Shaping a nanobody against a macroglobulin domain

A glutamate on a helix of the target offers its negative charge to two arginines of the starting nanobody. The target is a macroglobulin domain-containing protein from the TACK group, possibly just one domain of it. Every structure and every change in binding described here is predicted by computer, not measured.

Target sequence: MGSYQRGTTVTLEAYFIDERTGNPVTPELTSLSVKVYKDGKVIWDGTSEIYQLDVGKFAADFTIPEDAEKGIYVYEWSATVNNKPVKESAIFRVRTRKGG

Starting nanobody: DVQLVESGGGLVQPGGSLRLSCAASGRSFITYAMGWFRQAPGKEREFVVAINPAGKTYDAVSLEGRFTISRDNAKNTVYLQINSLRPEDTAVYYCASTRRVNEDRLTSPSGYDYWGQGTLVTVSS

That glutamate is the target's Glu49, and the arginines are Arg100 and Arg105 in CDR3, the binder's third binding loop. CDR1 rests on the target's Gln52 and Asp54, and CDR2 on its Leu29 and Thr30. All edits are to the binder.

The first trial puts glutamine in place of Thr31, phenylalanine in place of Pro53 and serine in place of Arg99. The modelled interaction gets much weaker. Thr31 and Arg99 had hydrogen-bonded to the target's Gln52, and Pro53 had touched its Leu29. With all three loops altered, the binder has no reliable placement.

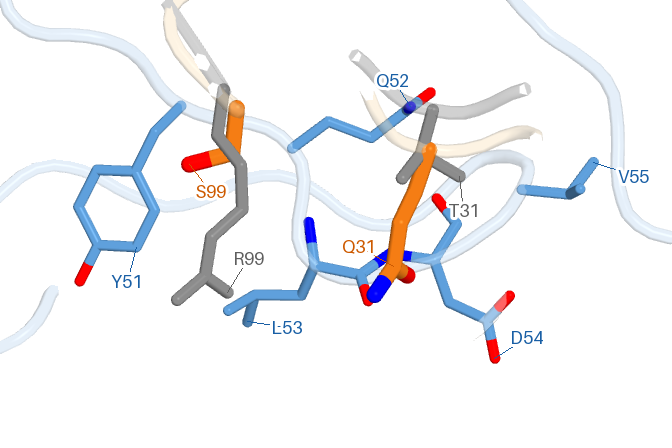
Glutamine 31 and serine 99 near target Gln52 and Asp54, with old side chains gray, new ones orange and target residues blue. Only one of the repeated predictions is pictured each time, with dashes for its possible hydrogen bonds; the discussion ignores those that don't recur across predictions.

Next come tyrosine in place of Pro53, aspartate in place of Val101 and alanine in place of Asn102. The predicted interaction weakens sharply, and the new contacts are uncertain. Val101 had rested on the target's Ile50, a greasy neighbour that probably suits a charge poorly.

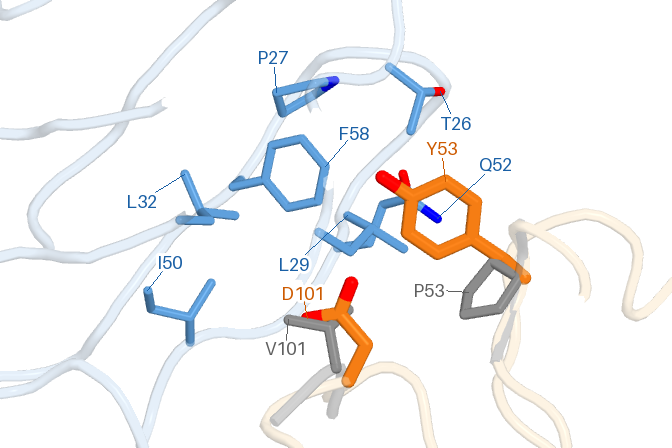
Aspartate 101 and tyrosine 53, overlaid on the earlier pose, near target Leu29 and Ile50.

Within CDR3, glutamine in place of Arg99, glycine in place of Arg100 and lysine in place of Arg105 make the modelled interaction far weaker. No dependable pose emerges. Glycine cannot reproduce Arg100's salt bridge to the target's Glu49, and may also loosen the loop.

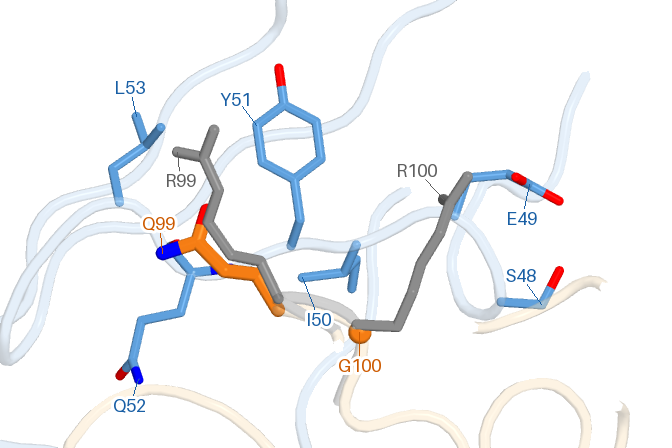
Glutamine 99 and glycine 100, overlaid on the earlier pose, near target Glu49 and Gln52.

With serine in place of Thr31, glutamine in place of Arg100 and threonine in place of Asn102, the modelled interaction gets much weaker. The binder's position is unresolved, but glutamine lacks the charge that had paired with the target's Glu49.

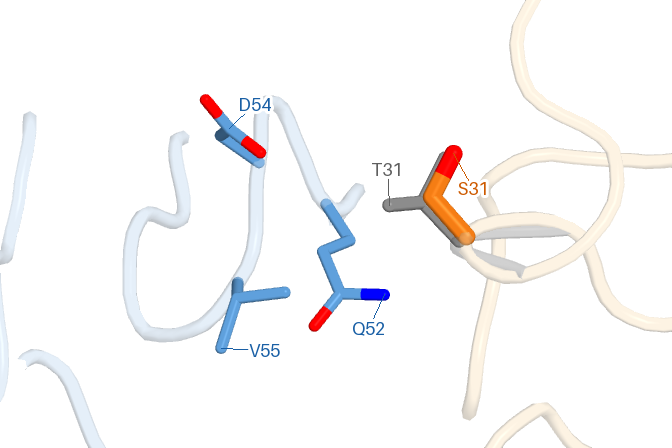
Serine 31, overlaid on the earlier pose, near target Gln52, Asp54 and Val55.

The fifth trial has histidine in place of Asn52, leucine in place of Arg100 and tryptophan in place of Arg105. Predicted binding is far weaker, with no trustworthy pose. Both partners of the target's Glu49 become hydrophobic, plausibly leaving its charge unanswered.

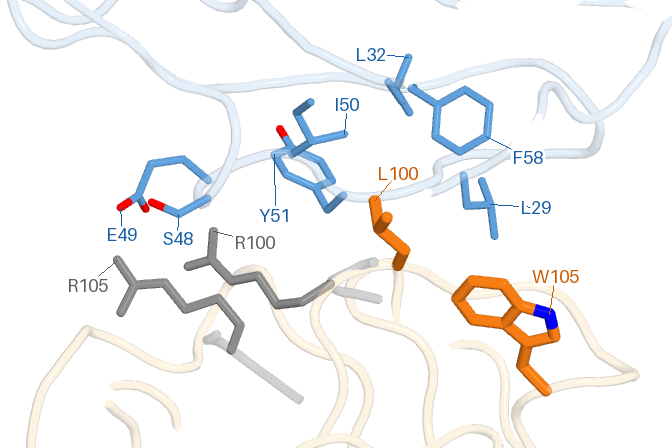
Leucine 100 and tryptophan 105 with target Ser48, Glu49 and Tyr51.

Serine in place of Thr31, lysine in place of Arg99 and tyrosine in place of Arg100 weaken the modelled interaction greatly. Lysine and tyrosine both lie against the target's Tyr51, and Val101 gains a backbone bond to its Ile50. That apparently cannot offset the losses: tyrosine meets target Glu49 without a salt bridge, and serine only grazes target Gln52.

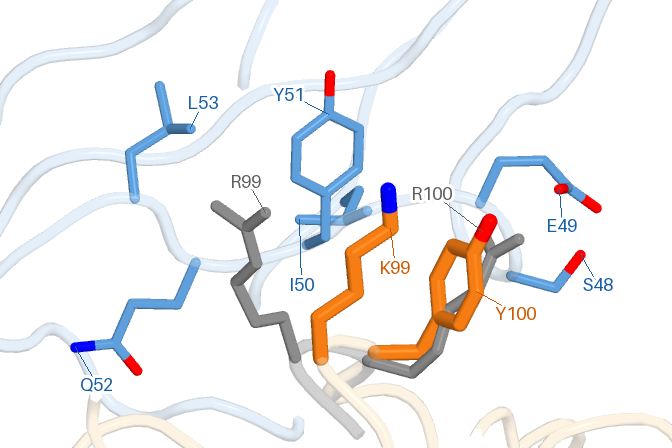
Tyrosine 100 and lysine 99 with target Glu49, Tyr51 and Gln52.

Then come isoleucine in place of Thr31, asparagine in place of Ala54 and threonine in place of Arg99. The modelled interaction gets stronger. Isoleucine keeps the old contacts and, along with neighbouring Ile30, reaches the target's hydrophobic Val55. Where alanine had only brushed target Leu29, asparagine settles against it and hydrogen-bonds to its backbone. Threonine preserves the bond to target Gln52, which uses only main-chain atoms. All three edits carry forward in the best design so far.

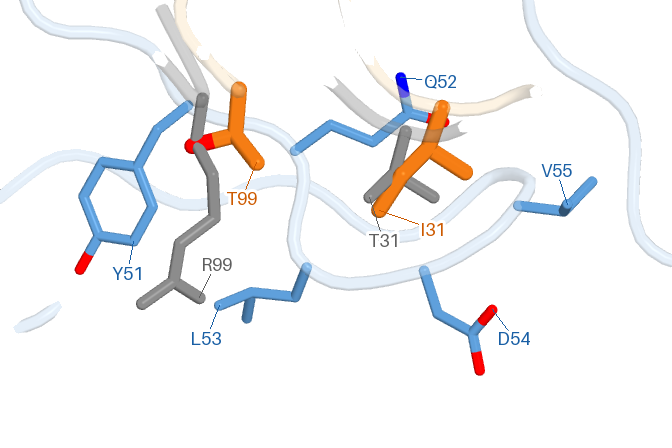
Isoleucine 31 and threonine 99 with target Gln52, Asp54 and Val55.

On that design, lysine in place of Ile31, isoleucine in place of Thr99 and tyrosine in place of Val101 leave the modelled interaction much weaker. The binder docks differently. Lysine bonds to the backbone of target Leu29 and Leu32, position 99 leaves target Gln52 for Ser48, and tyrosine meets target Thr30 instead of the hydrophobic Leu29, Ile50 and Phe58.

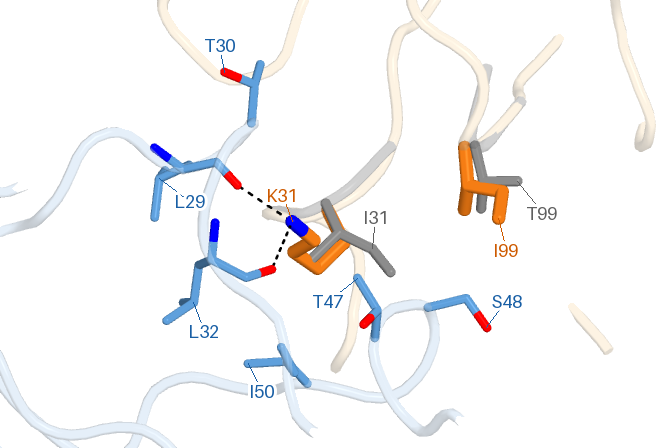
Lysine 31 and isoleucine 99 near target Leu29, Leu32 and Ser48, with the old binder overlaid on the new pose.

The ninth trial uses threonine in place of Ile31, alanine in place of Asn54 and phenylalanine in place of Asn102. The computed interaction weakens steeply, and no clear pose remains. Alanine cannot supply a side-chain bond to target Leu29, and phenylalanine may be too bulky beside target Ser48.

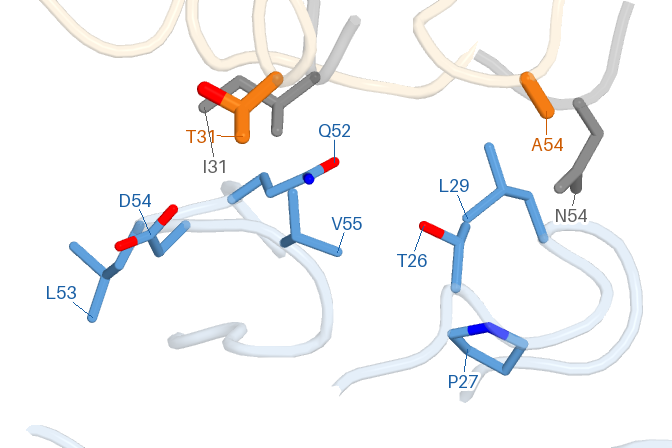
Threonine 31 and alanine 54 with target Leu29, Gln52 and Val55.

With threonine in place of Ile30, glycine in place of Asn52 and glutamate in place of Tyr58, predicted binding becomes far weaker. The new contacts cannot be read, though the first two edits trim side chains that had touched the target's Val55 and Leu29, respectively.

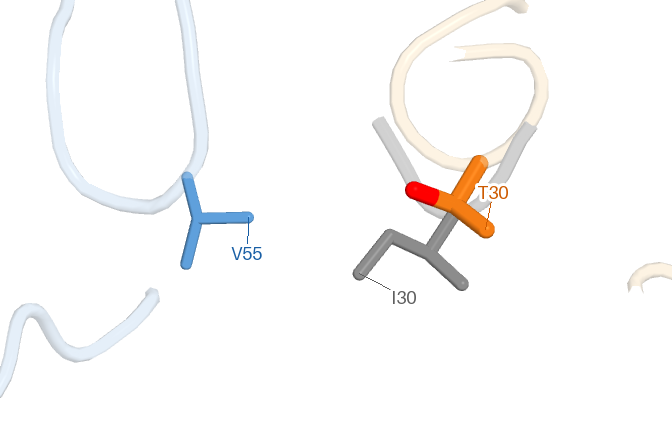
The binder's threonine 30 with target Val55.

Methionine in place of Pro53, threonine in place of Asn102 and glutamate in place of Arg105 give a much weaker modelled interaction. The pose is uncertain, but repulsion is a likely contributor, since a partner of the target's Glu49 now shares its charge.

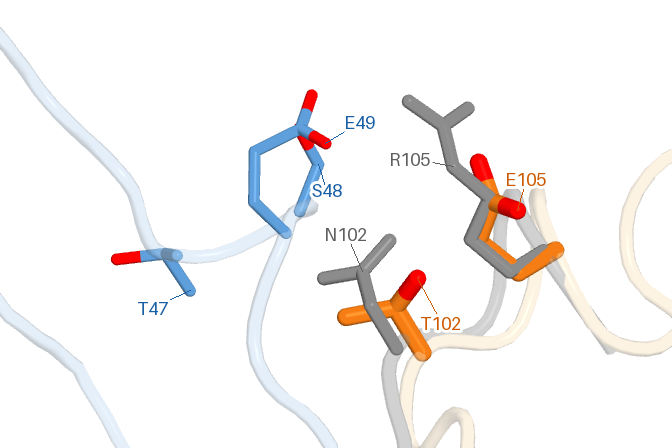
Threonine 102 and glutamate 105 with target Thr47, Ser48 and Glu49.

Next are tryptophan in place of Ile30, aspartate in place of Asn54 and asparagine in place of Arg105. The modelled interaction gets far weaker, without a settled pose. Aspartate cannot donate a hydrogen bond as Asn54 may have done to target Leu29, and a salt bridge to target Glu49 also goes.

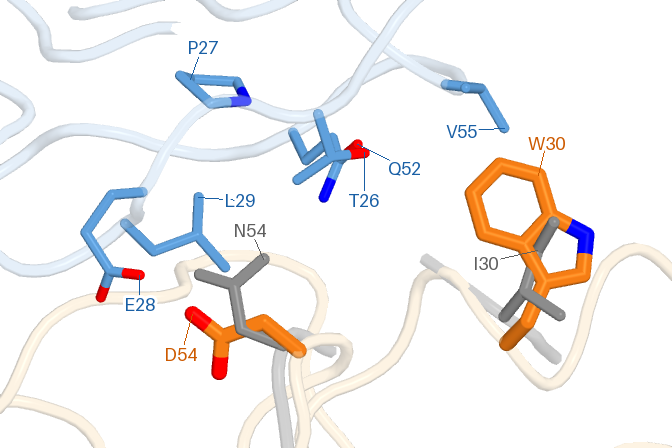
The binder's aspartate 54 and tryptophan 30, overlaid on the earlier pose, near target Leu29 and Val55.

Serine in place of Pro53, tyrosine in place of Arg100 and serine in place of Arg105 greatly weaken the predicted interaction. The binder cannot be placed reliably, perhaps because neither arginine remains to pair with the target's Glu49.

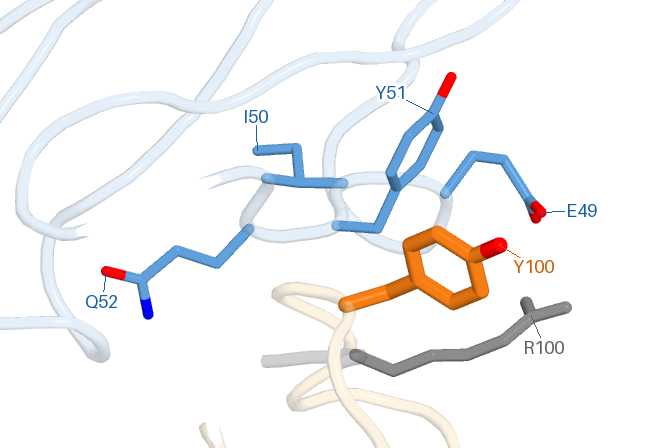
Tyrosine 100, overlaid on the earlier pose, near target Glu49 and Tyr51.

The fourteenth trial sets threonine in place of Tyr58 and lysine in place of Arg100. The modelled interaction gets much weaker. Lysine keeps the charge yet loses the bridge to target Glu49, suggesting that arginine's reach and broad tip matter. Position 58 loses its faint touch on target Thr30. Elsewhere, Ile31 leaves target Val55, while Pro53's contact and Asn54's bond with target Leu29 disappear.

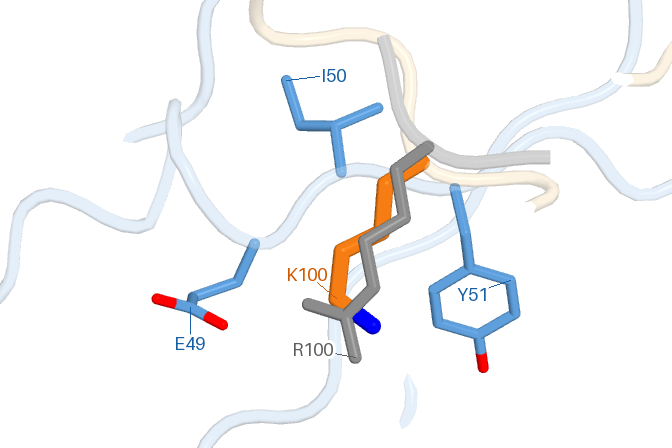
Lysine 100 with target Glu49, Ile50 and Tyr51.

With glutamine in place of Ile31, lysine in place of Asn54 and tyrosine in place of Val101, the computed interaction is far weaker. There is no firm pose to explain why. Val101 had nestled among the target's Leu29, Ile50 and Phe58, where tyrosine may not fit.

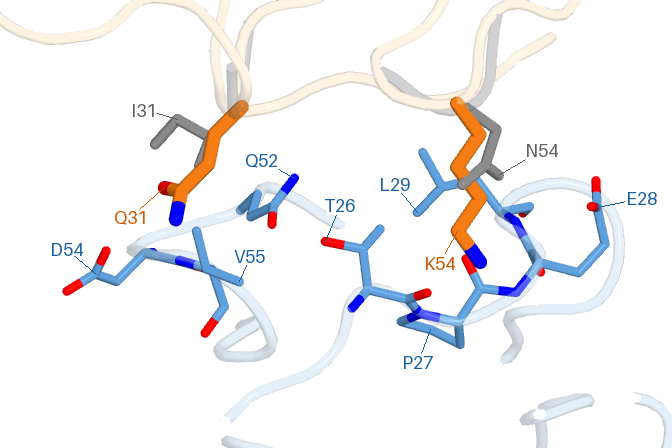
Glutamine 31 and lysine 54, overlaid on the earlier pose, near target Leu29, Gln52 and Val55.

Histidine in place of Arg105 and leucine in place of Pro109 make the modelled interaction stronger. Histidine trades the salt bridge with target Glu49 for a hydrogen bond to the backbone of target Ser48. Val101 gains a backbone bond to target Ile50, while Ile31 loses its bond to target Gln52. Neither proline nor leucine at 109 steadily touches the target, so any effect there is presumably indirect. Both edits join the best design so far.

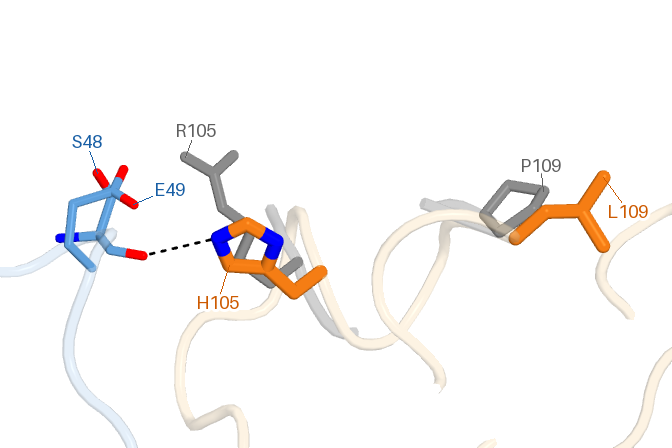
Histidine 105 and leucine 109 with target Ser48 and Glu49.

Next, threonine in place of Ile31, alanine in place of Asn54 and arginine in place of Thr99 restore three starting residues. The modelled interaction becomes much weaker. Positions 31 and 99 keep their main contacts, but alanine loses the bonds to the backbone of target Pro27 and Leu29, and Val101 slips from target Leu29 and Phe58. This points toward Asn54, although no trial isolates it.

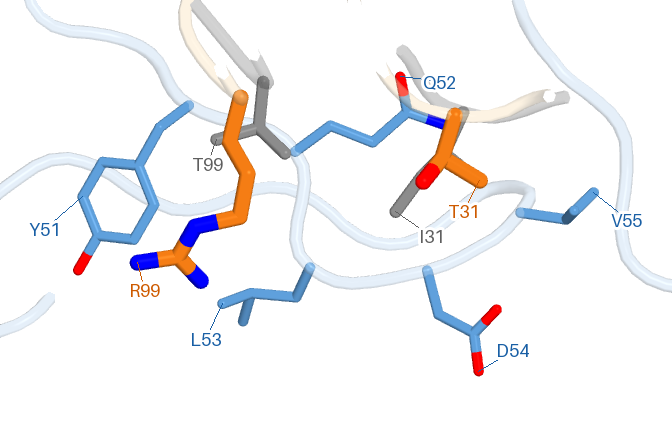
Threonine 31 and arginine 99 with target Tyr51, Gln52 and Val55.

With serine in place of Ala33, lysine in place of Asp104 and arginine in place of His105, the modelled interaction gets stronger. Arginine recovers the bridge to target Glu49. Lysine reaches target Ser48, where aspartate had no lasting contact, and its charge may suit this acidic neighbourhood. Position 33 stays off the interface. Ile31 regains its bond to target Gln52, and Asn52 and Asn102 add contacts, while Lys56 and Val101 each shed one. All three edits stay.

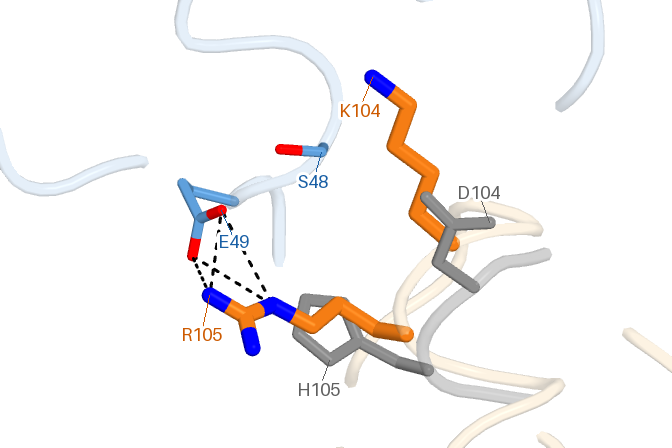
Arginine 105 and lysine 104 with target Ser48 and Glu49.

This is the best design overall, with a confidently modelled interface and far stronger predicted binding than the start. Its new residues are Ile31, Ser33, Asn54, Thr99, Lys104 and Leu109.

Final nanobody: DVQLVESGGGLVQPGGSLRLSCAASGRSFIIYSMGWFRQAPGKEREFVVAINPNGKTYDAVSLEGRFTISRDNAKNTVYLQINSLRPEDTAVYYCASTTRVNEKRLTSLSGYDYWGQGTLVTVSS

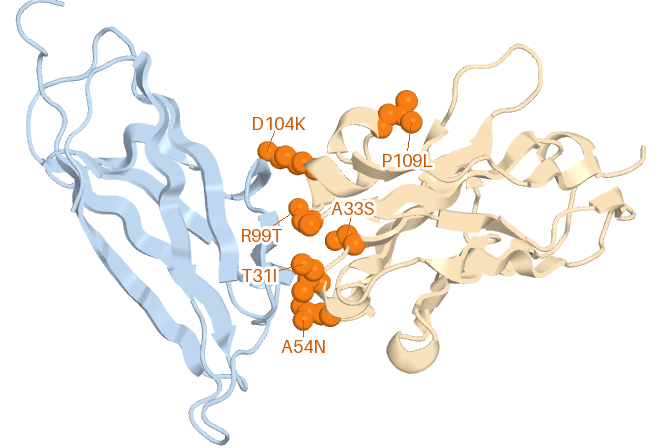
The final complex, with the target pale blue, the binder pale orange and side chains that differ from the start as orange spheres.

Because edits always came in groups, preferences at single positions are inferences. The predictions favor isoleucines at binder positions 30 and 31 against the target's Val55, and a compact valine at 101 against its Leu29 and Ile50. In CDR2 they favor Pro53 on target Leu29, with asparagine at 54 bonding to the nearby backbone. Position 99 contributes a backbone bond to target Gln52, for which threonine suffices.

Around the target's Ser48 and Glu49, the predictions favor positive charge from the binder's Arg100, Lys104 and Arg105. Position 105 can also take histidine, whereas every variant lacking Arg100 has much weaker modelled binding. The changes to avoid appear to be replacing that arginine, adding acidic residues at 54, 101 or 105, and putting bulky rings at 53, 101 or 102.